# A nanobody against a universal stress protein

The target was a universal stress protein from Ligilactobacillus ubinensis, possibly one domain of it: MYKHILIGIDGSKQAKQAFTIGCSLAEALNAKISLLWVINRDRSMDISFGASEDFYREQAQYARENLQPYIKEATDKKLTVSENVLVGNAKNILADTFPKENGIDLIVIGQTGMNNIEKLVVGSHTSYVIRNSACDVLVVK

The binder began as this nanobody: EVQLVESGGGLVQTGDSLRLSCAASGSDSIIFYMAWFRQAPGKQRELVARVNPKGTAHYADFAKVRFTISRDTAKQTVYLQMSSLRPEDTAVYYCAVLGPDGNYWGQGTQVTVSS

Predicted starting complex, target first:
């Protein structure tokens, strides 16, 4: 059924739950996993925080470090897993470009993002992925 | 929901020090950057400093010598130690955090430095 599962990771508790469920599915289906952490970049964010290349490089390094325990856990379960840290438009990368370029047939993501404010609005990235992705989406609550 | 509460502002004299603090609550995940911004009357809001979870800081040029940002990740709290304050440091100081969908801001705390 599913052969290549994308799991969206952002450091949140719900992303950890998404990882757990995504790994269980991959085991049952003999599927491979792509872990994806997108560092969102747009011009208004650059202006707000006075961003430089250091700003994005620091986030990318942090994301790679925080993905290592996930990689180890998946590898310990004998799963094929890839680490992906990208800088760009998070909605578009999650919903469209990464899935198309990598043959993703299932996206597993949390209902909300990195903080509780998103729960009241229902994470804007999650809502966008549901509406705009060509493949199936599993939302972990 | 993330709520940011600033404290530590006030009226001080030139040469004084102040320590601002800001506590973030309502987040169930790691906040990557915590930051201080300031806005003087009639001016644009500007970054003062930001700090990542490892304690690595970045400062605006005007802040590098006189200000120190730090954080207590366990308490989700960021601090700004301001030394040798000058009248031009008079501004509303805002706490900010970087979220995945954008920035979250506190209500601000007034710092006024008299001659």
């Amino acid at each position: 059924m599913y052969k290549h599962i994308l799991i969206g990771i952002d450091g949140s508790k719900q992303a950890k739950q998404a990882f757990t469920i995504g790994c269980s599915l991959a085991e049952a289906l003999n599927a491979k996993i792509s872990l994806l952490w997108v560092i969102n970049r747009d011009r208004s964010m650059d202006i707000s925080f006075g961003a430089s290349e250091d700003f994005y490089r620091e986030q990318a390094q942090y994301a790679r470090e925080n993905l290592q325990p996930y990689i180890k856990e998946a590898t310990d379960k004998k799963l094929t897993v890839s680490e992906n840290v990208l800088v760009g438009n998070a909605k578009n990368i999650l919903a469209d470009t990464f899935p198309k370029e990598n043959g993703i047939d299932l996206i597993v993501i949390g209902q909300t993002g990195m903080n509780n404010i998103e729960k009241l609005v229902v994470g804007s990235h999650t809502s966008y992925v549901i509406r705009n992705s060509a493949c199936d989406v599993l939302v972990v609550k | 929901e993330v709520q940011l509460v600033e404290s530590g502002g006030g009226l001080v004299q030139t040469g004084d020090s102040l320590r601002l603090s800001c506590a973030a609550s309502g987040s169930d995940s790691i906040i990557f950057y915590m930051a201080w911004f300031r806005q003087a009357p009639g001016k644009q809001r500007e970054l003062v400093a930001r700090v990542n979870p490892k304690g690595t800081a970045h400062y605006a040029d005007f802040a590098k010598v006189r200000f120190t940002i730090s954080r207590d990740t366990a308490k989700q709290t960021v601090y700004l130690q301001m030394s040798s304050l000058r009248p031009e440091d008079t501004a509303v100081y805002y706490c900010a955090v970087l979220g995945p969908d954008g920035n979250y801001w506190g209500q601000g705390t007034q710092v006024t430095v008299s001659s």

Residues are numbered sequentially along each chain, without an antibody scheme. All structures were modelled, and all binding effects were predicted from those models rather than measured.

The site combined helices and loops. The target's helical F49 and F55 met the binder's Y33, R50 and L98, while target E58, Q59 and Y62 supported F32 of CDR1. Elsewhere, CDR1 and CDR3 reached the target's M114, N115 and H125. A script chose the mutations, and each candidate was compared with the parent sequence, the best design up to that point.

## D28L+K54N

D28L+K54N produced much looser predicted binding than the parent sequence. Binder D28 in CDR1 had formed a salt bridge with target K119, and K54 in CDR2 another with target E65. Both replacements were uncharged, which may have mattered, but the model could not place the candidate reliably.

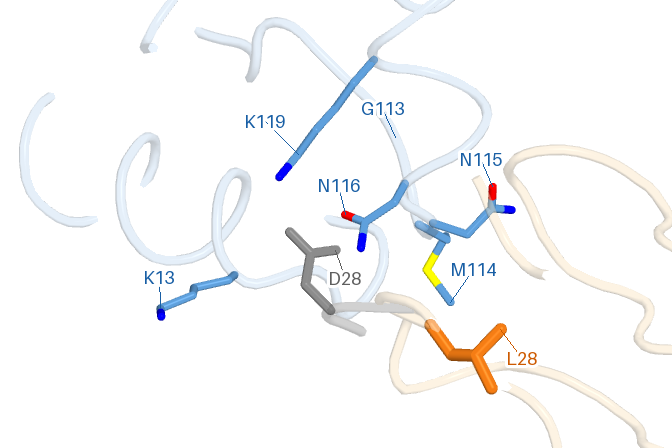
D28L is laid onto the parent's pose near target M114, N115 and K119, with the old side chain gray, the new one orange and target residues blue. These views use one predicted model apiece and draw its polar contacts as dashes; the text counts only contacts that most of the models share.

## S29F+G99P

The S29F+G99P variant was predicted to bind worse. Binder S29 had nestled against target S12 and M114, hydrogen-bonding to the latter's backbone, while G99 in CDR3 only grazed target M45. Phenylalanine added bulk without a hydroxyl, and proline restricted the backbone. With no dependable pose, either could have been responsible.

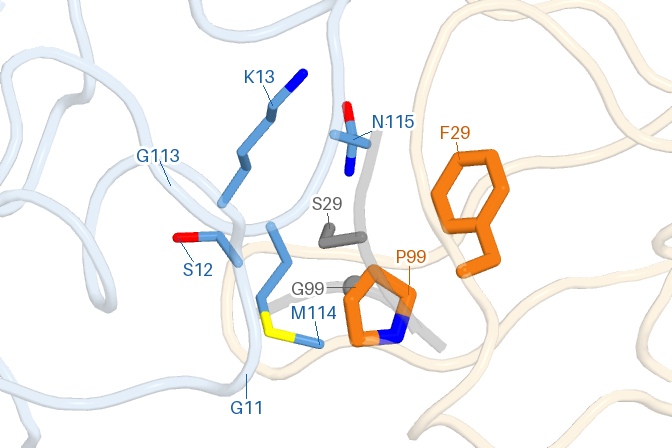
S29F+G99P is laid onto the parent's pose beside target S12, K13 and M114.

## S27V+S29I

Applied to the parent sequence, S27V+S29I strongly disfavored predicted binding. Both CDR1 serines had hydrogen-bonded to the backbone of target M114. The new pose was uncertain, but branched hydrocarbons plausibly made poor partners for exposed peptide groups.

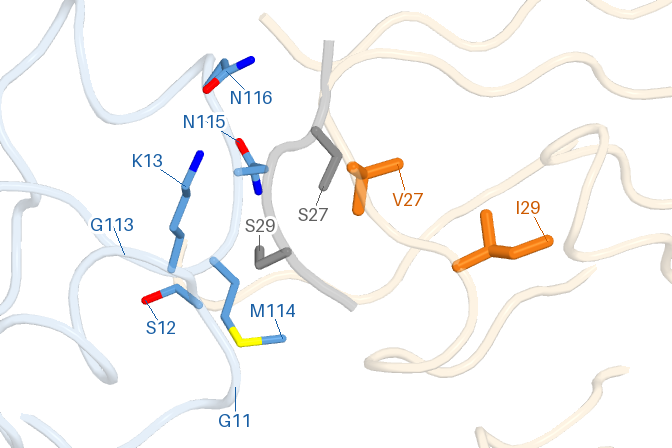
S27V+S29I is laid onto the parent's pose beside target S12, M114 and N115.

## F32L+V97M

The computed change in binding for F32L+V97M was a decrease. Binder F32 had rested against target E58, Q59 and Y62, whereas V97 in CDR3 scarcely reached target F49. Leucine may have covered the helix less well than a flat ring, although no trustworthy pose emerged to show this.

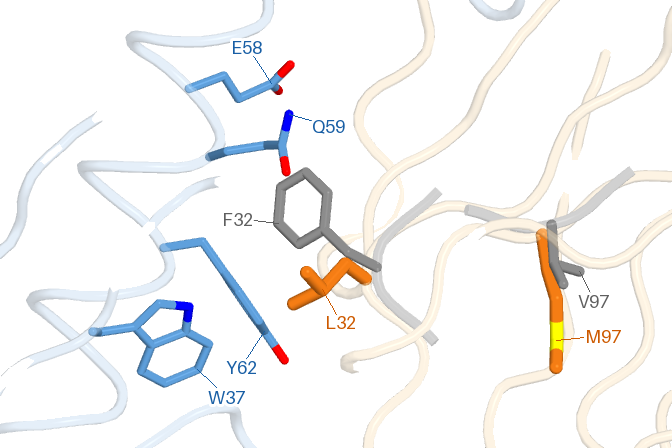
F32L+V97M is shown with target W37, E58, Q59 and Y62.

## S27T+Y104E

S27T+Y104E gave roughly equivalent predicted binding. Binder S27 had bonded to the target's M114 backbone, and Y104 in CDR3 had touched and hydrogen-bonded to target N115. Neither replacement kept a persistent contact. Binder S29 also left target S12, and P100 left target M114, so these contacts appeared dispensable.

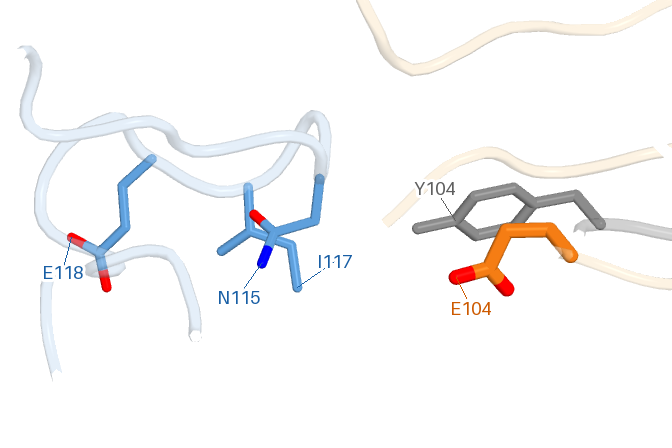
Y104E is shown with target N115, I117 and E118.

## F32L+P53V

The F32L+P53V variant was expected to bind less well. Binder F32 and the CDR2 residue P53 had both leaned on target Y62. Exchanging both rings for branched chains may have spoiled the fit around that tyrosine, but the binder's placement remained unresolved.

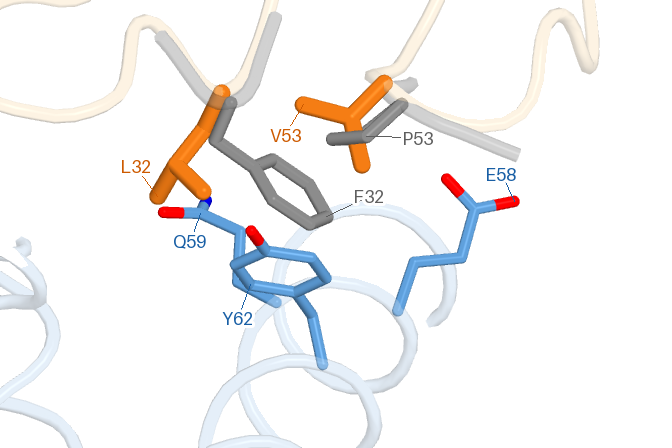
F32L+P53V is shown with target E58, Q59 and Y62.

## R50M+Y104R

R50M+Y104R weighed heavily against binding in the prediction, and yielded no reliable pose. Binder R50 in CDR2 had hydrogen-bonded to the backbone of target F49 and lain against F55, and methionine could offer only the nonpolar contact. Because Y104's contacts with target N115 had seemed expendable, suspicion fell on R50M, though the incoming arginine could also have hurt.

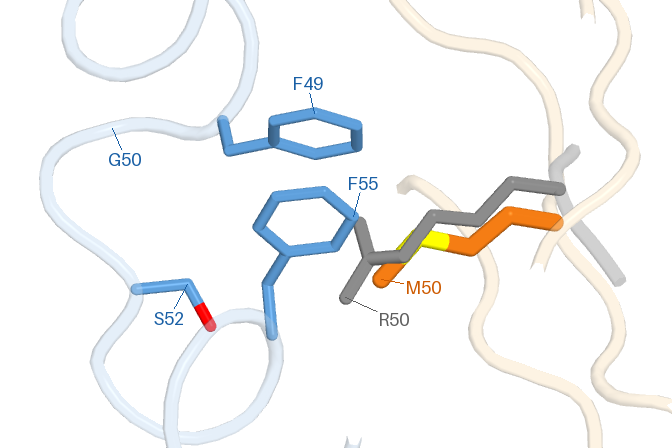
R50M is shown with target F49, G50, S52 and F55.

## G99A+P100R

For G99A+P100R, predicted binding declined. A99 made no lasting contact. In CDR3, R100 exchanged proline's contact with target M114 for a salt bridge to target D10 and a hydrogen bond to H125. The pose shifted, bringing binder D28 to target G113 and N103 to target M45.

However, binder S29 parted from target S12, R50 parted from target F55, and D101 lost its bond to target H125. An attractive new charge pair evidently did not offset the wider rearrangement.

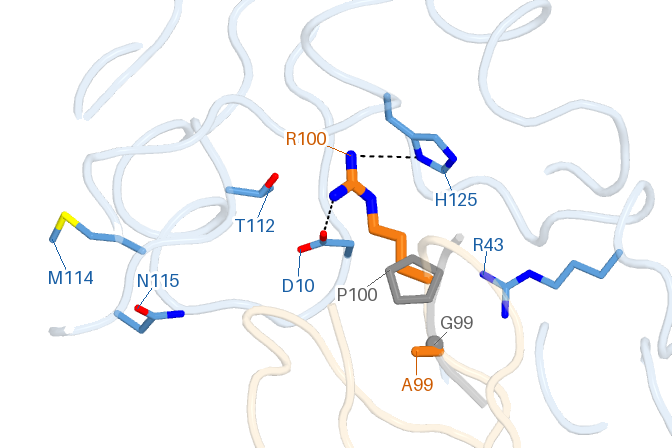
G99A+P100R is shown with target D10, M114 and H125.

## G26L+P100A

G26L+P100A loosened predicted binding. Binder G26 in CDR1 had merely brushed target N116, and P100 had sat against target M114. Replacing glycine and proline could have altered the shapes of both loops, but no pose was secure enough to tell.

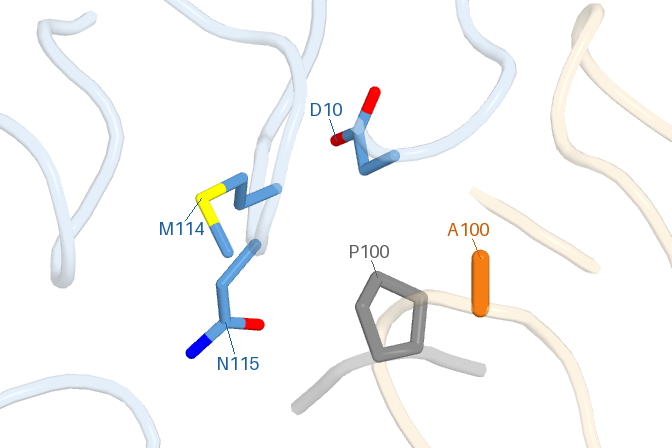
P100A is shown with target D10, M114 and N115.

## Y33D+V97G

The Y33D+V97G variant was predicted to bind far worse, and its pose was indeterminate. Binder Y33 in CDR1 had contacted target F55 and Q59 while hydrogen-bonding to E58 and the F55 backbone. Aspartate removed the ring and would have put negative charge near target E58. Glycine at the marginal contact position 97 may also have destabilized the base of CDR3.

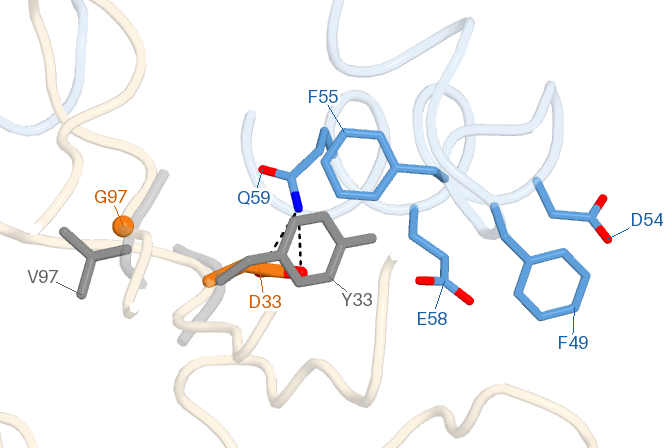
Y33D+V97G is shown with target F49, F55, E58 and Q59.

## P53D+T56N

P53D+T56N in CDR2 was unfavorable to predicted binding. Binder P53 had met target Y62, and T56 had only skimmed target E58. Aspartate seemed ill suited to an aromatic contact on an already acidic helix, though the model offered no firm placement.

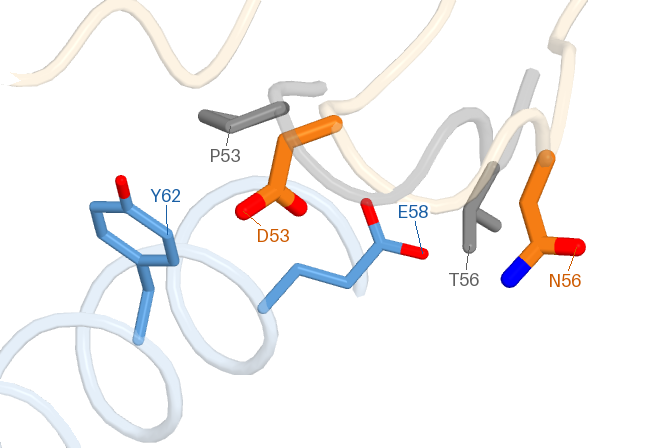
P53D+T56N is shown with target E58 and Y62.

## F32M+P100H

The modelled effect of F32M+P100H was a drop in binding, without a credible pose. Binder F32 had covered target E58, Q59 and Y62, and P100 had touched target M114. Methionine, like leucine, lacked the aromatic face that may have suited that helix, but F32 was never changed alone.

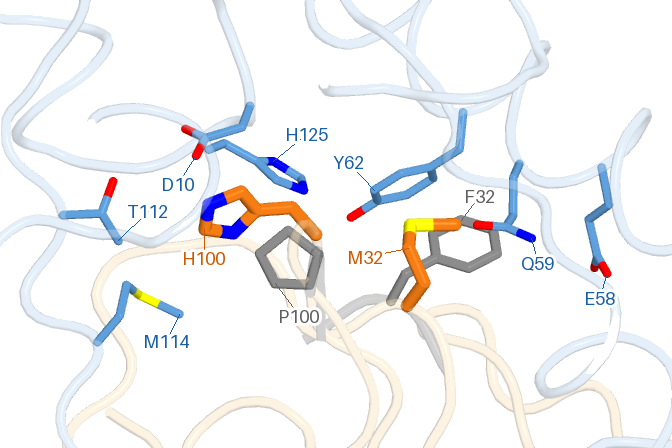
F32M+P100H is shown with target E58, Q59, Y62, M114 and H125.

## G99L+D101V

G99L+D101V left predicted binding about the same. L99 found no consistent partner, and V101 only skirted target D10 and H125, whereas the aspartate had hydrogen-bonded to H125. Binder P100 moved from target M114 to D10, and Y104 let go of target N115. The tip of CDR3 apparently did not need its negative charge.

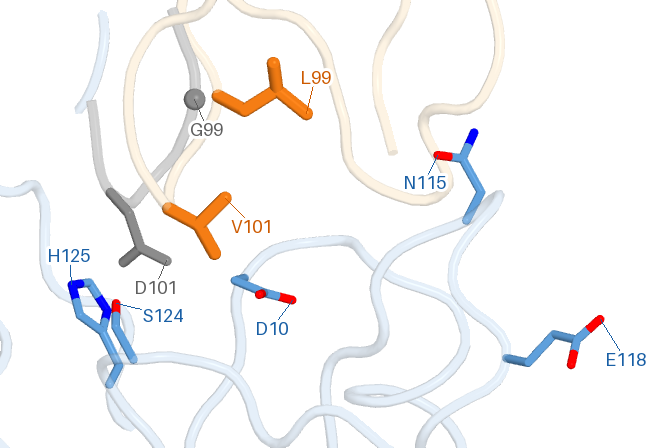
G99L+D101V is shown with target D10, S124 and H125.

## K54Y+L98K

The K54Y+L98K variant was predicted to bind far better and became the parent sequence. Binder Y54 replaced the salt bridge to target E65 with a hydrogen bond and added contact with target Y62. In CDR3, L98 had touched target M45, F49 and F55. K98 kept both phenylalanines, reached Q59, formed a salt bridge with D46 and hydrogen-bonded to the N40 backbone. Lysine probably suited this spot because its hydrocarbon stem could line the rings while its charged tip reached polar partners.

The pose shifted too. Binder D28 engaged target S12 and the K13 backbone, and S29 traded target S12 for a bond to D10. Binder P100 lost target M114, and D101 lost its bond to target H125.

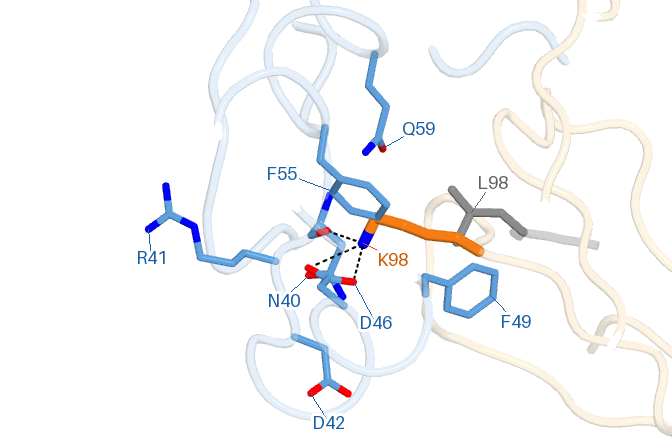
L98K is shown with target N40, D46, F49, F55 and Q59.

## Y54L+A96W

Applied to the new parent sequence, Y54L+A96W sharply reduced predicted binding and left the pose in doubt. Leucine could not reproduce binder Y54's hydrogen bond to target E65. A96 in CDR3 already touched target F49, so tryptophan may have overfilled that space.

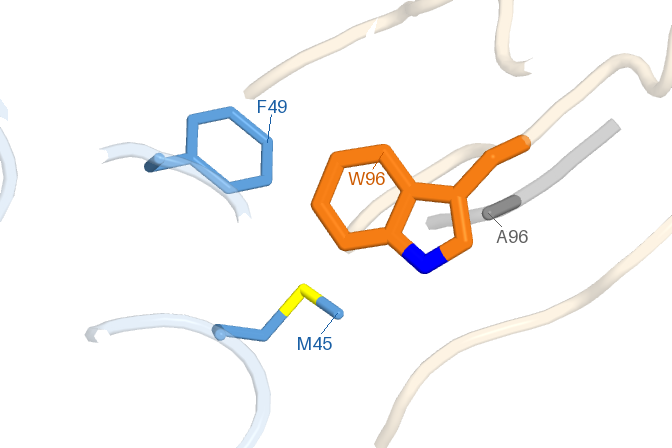
A96W is shown with target M45 and F49.

## I30V+D101I

The computed change for I30V+D101I was an increase in binding, and both mutations were carried forward. In CDR1, V30 retained isoleucine's backbone-to-backbone bond with target D10 and its contacts with W37 and Y62, but dropped G11 and N66. Where binder D101 had simply touched target H125, I101 bonded to it through its own backbone.

Binder P100 gained target W37, while S29 lost one hydrogen bond to target D10 and K98 lost target Q59. Removing an acid near target D10 might have helped, but D101V had been part of a neutral pair, and the contacts did not clearly explain the gain.

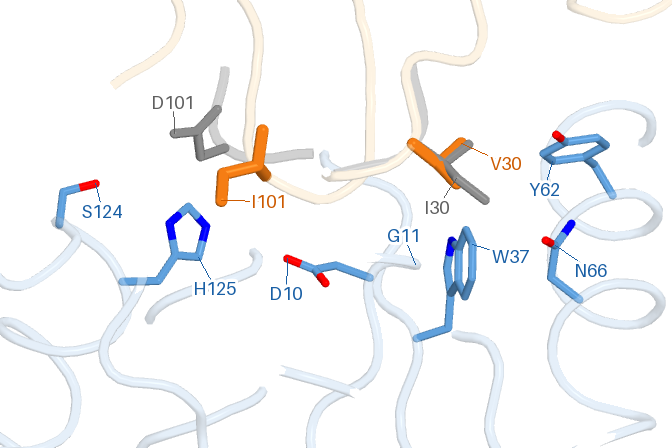
I30V+D101I is shown with target D10, W37, Y62 and H125.

## S29F+K98L

S29F+K98L produced much weaker predicted binding and was not kept. Binder F29 touched target S12 in place of serine's contact and backbone bond with target D10. L98 met target M45, F49 and F55 but forfeited D46 and N40. Binder V30 lost its bond to target D10, while D28 left target S12 and bonded to K13 through its own backbone instead. Polar anchors thus disappeared from both loops, and neither mutation could be blamed alone.

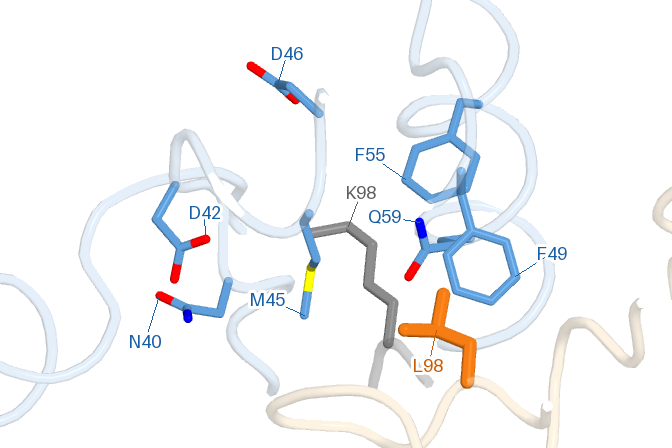
K98L is shown with target N40, M45, D46, F49 and F55.

## The resulting design

The best design carried I30V+K54Y+L98K+D101I: EVQLVESGGGLVQTGDSLRLSCAASGSDSVIFYMAWFRQAPGKQRELVARVNPYGTAHYADFAKVRFTISRDTAKQTVYLQMSSLRPEDTAVYYCAVKGPIGNYWGQGTQVTVSS

It was predicted to bind far better than the starting nanobody, with moderate confidence in the modelled interface.

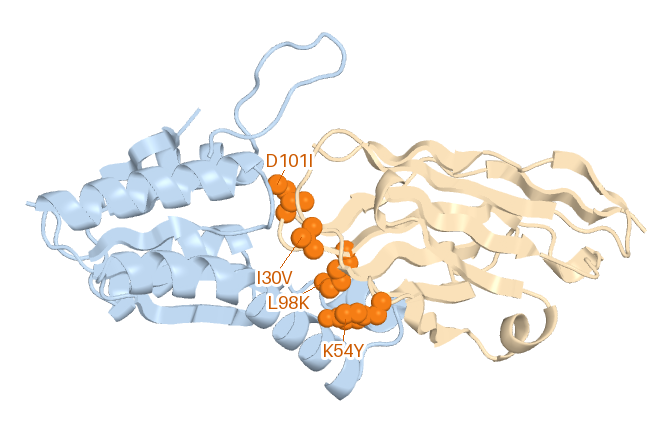
The final complex is shown with the target pale blue, the binder pale orange and the side chains that differ from the start as orange spheres.

## What this target wanted from a binder

The predictions favored a nonpolar core with well-placed polar anchors, although paired mutations left each position's role an inference. Target F49 and F55 were enclosed by binder Y33, R50 and K98, each combining nonpolar surface with a bonding tip. Small A35 and A96 and framework F37 and L47 completed the surroundings of target F49. Lysine at binder position 98 also reached target D46 and N40.

Along the target's E58 to E65 helix, the models favored an aromatic ring at binder position 32, proline at 53, and a residue at 54 able to bond to target E65, as tyrosine did. Near target D10, W37 and H125, they favored a small polar side chain at binder position 29, valine at 30, proline at 100 and isoleucine at 101.

The changes to avoid, according to the predictions, were bulky hydrophobes at binder positions 29 and 96, acids at 33 and 53, and loss of the polar tips at 50, 54 and 98.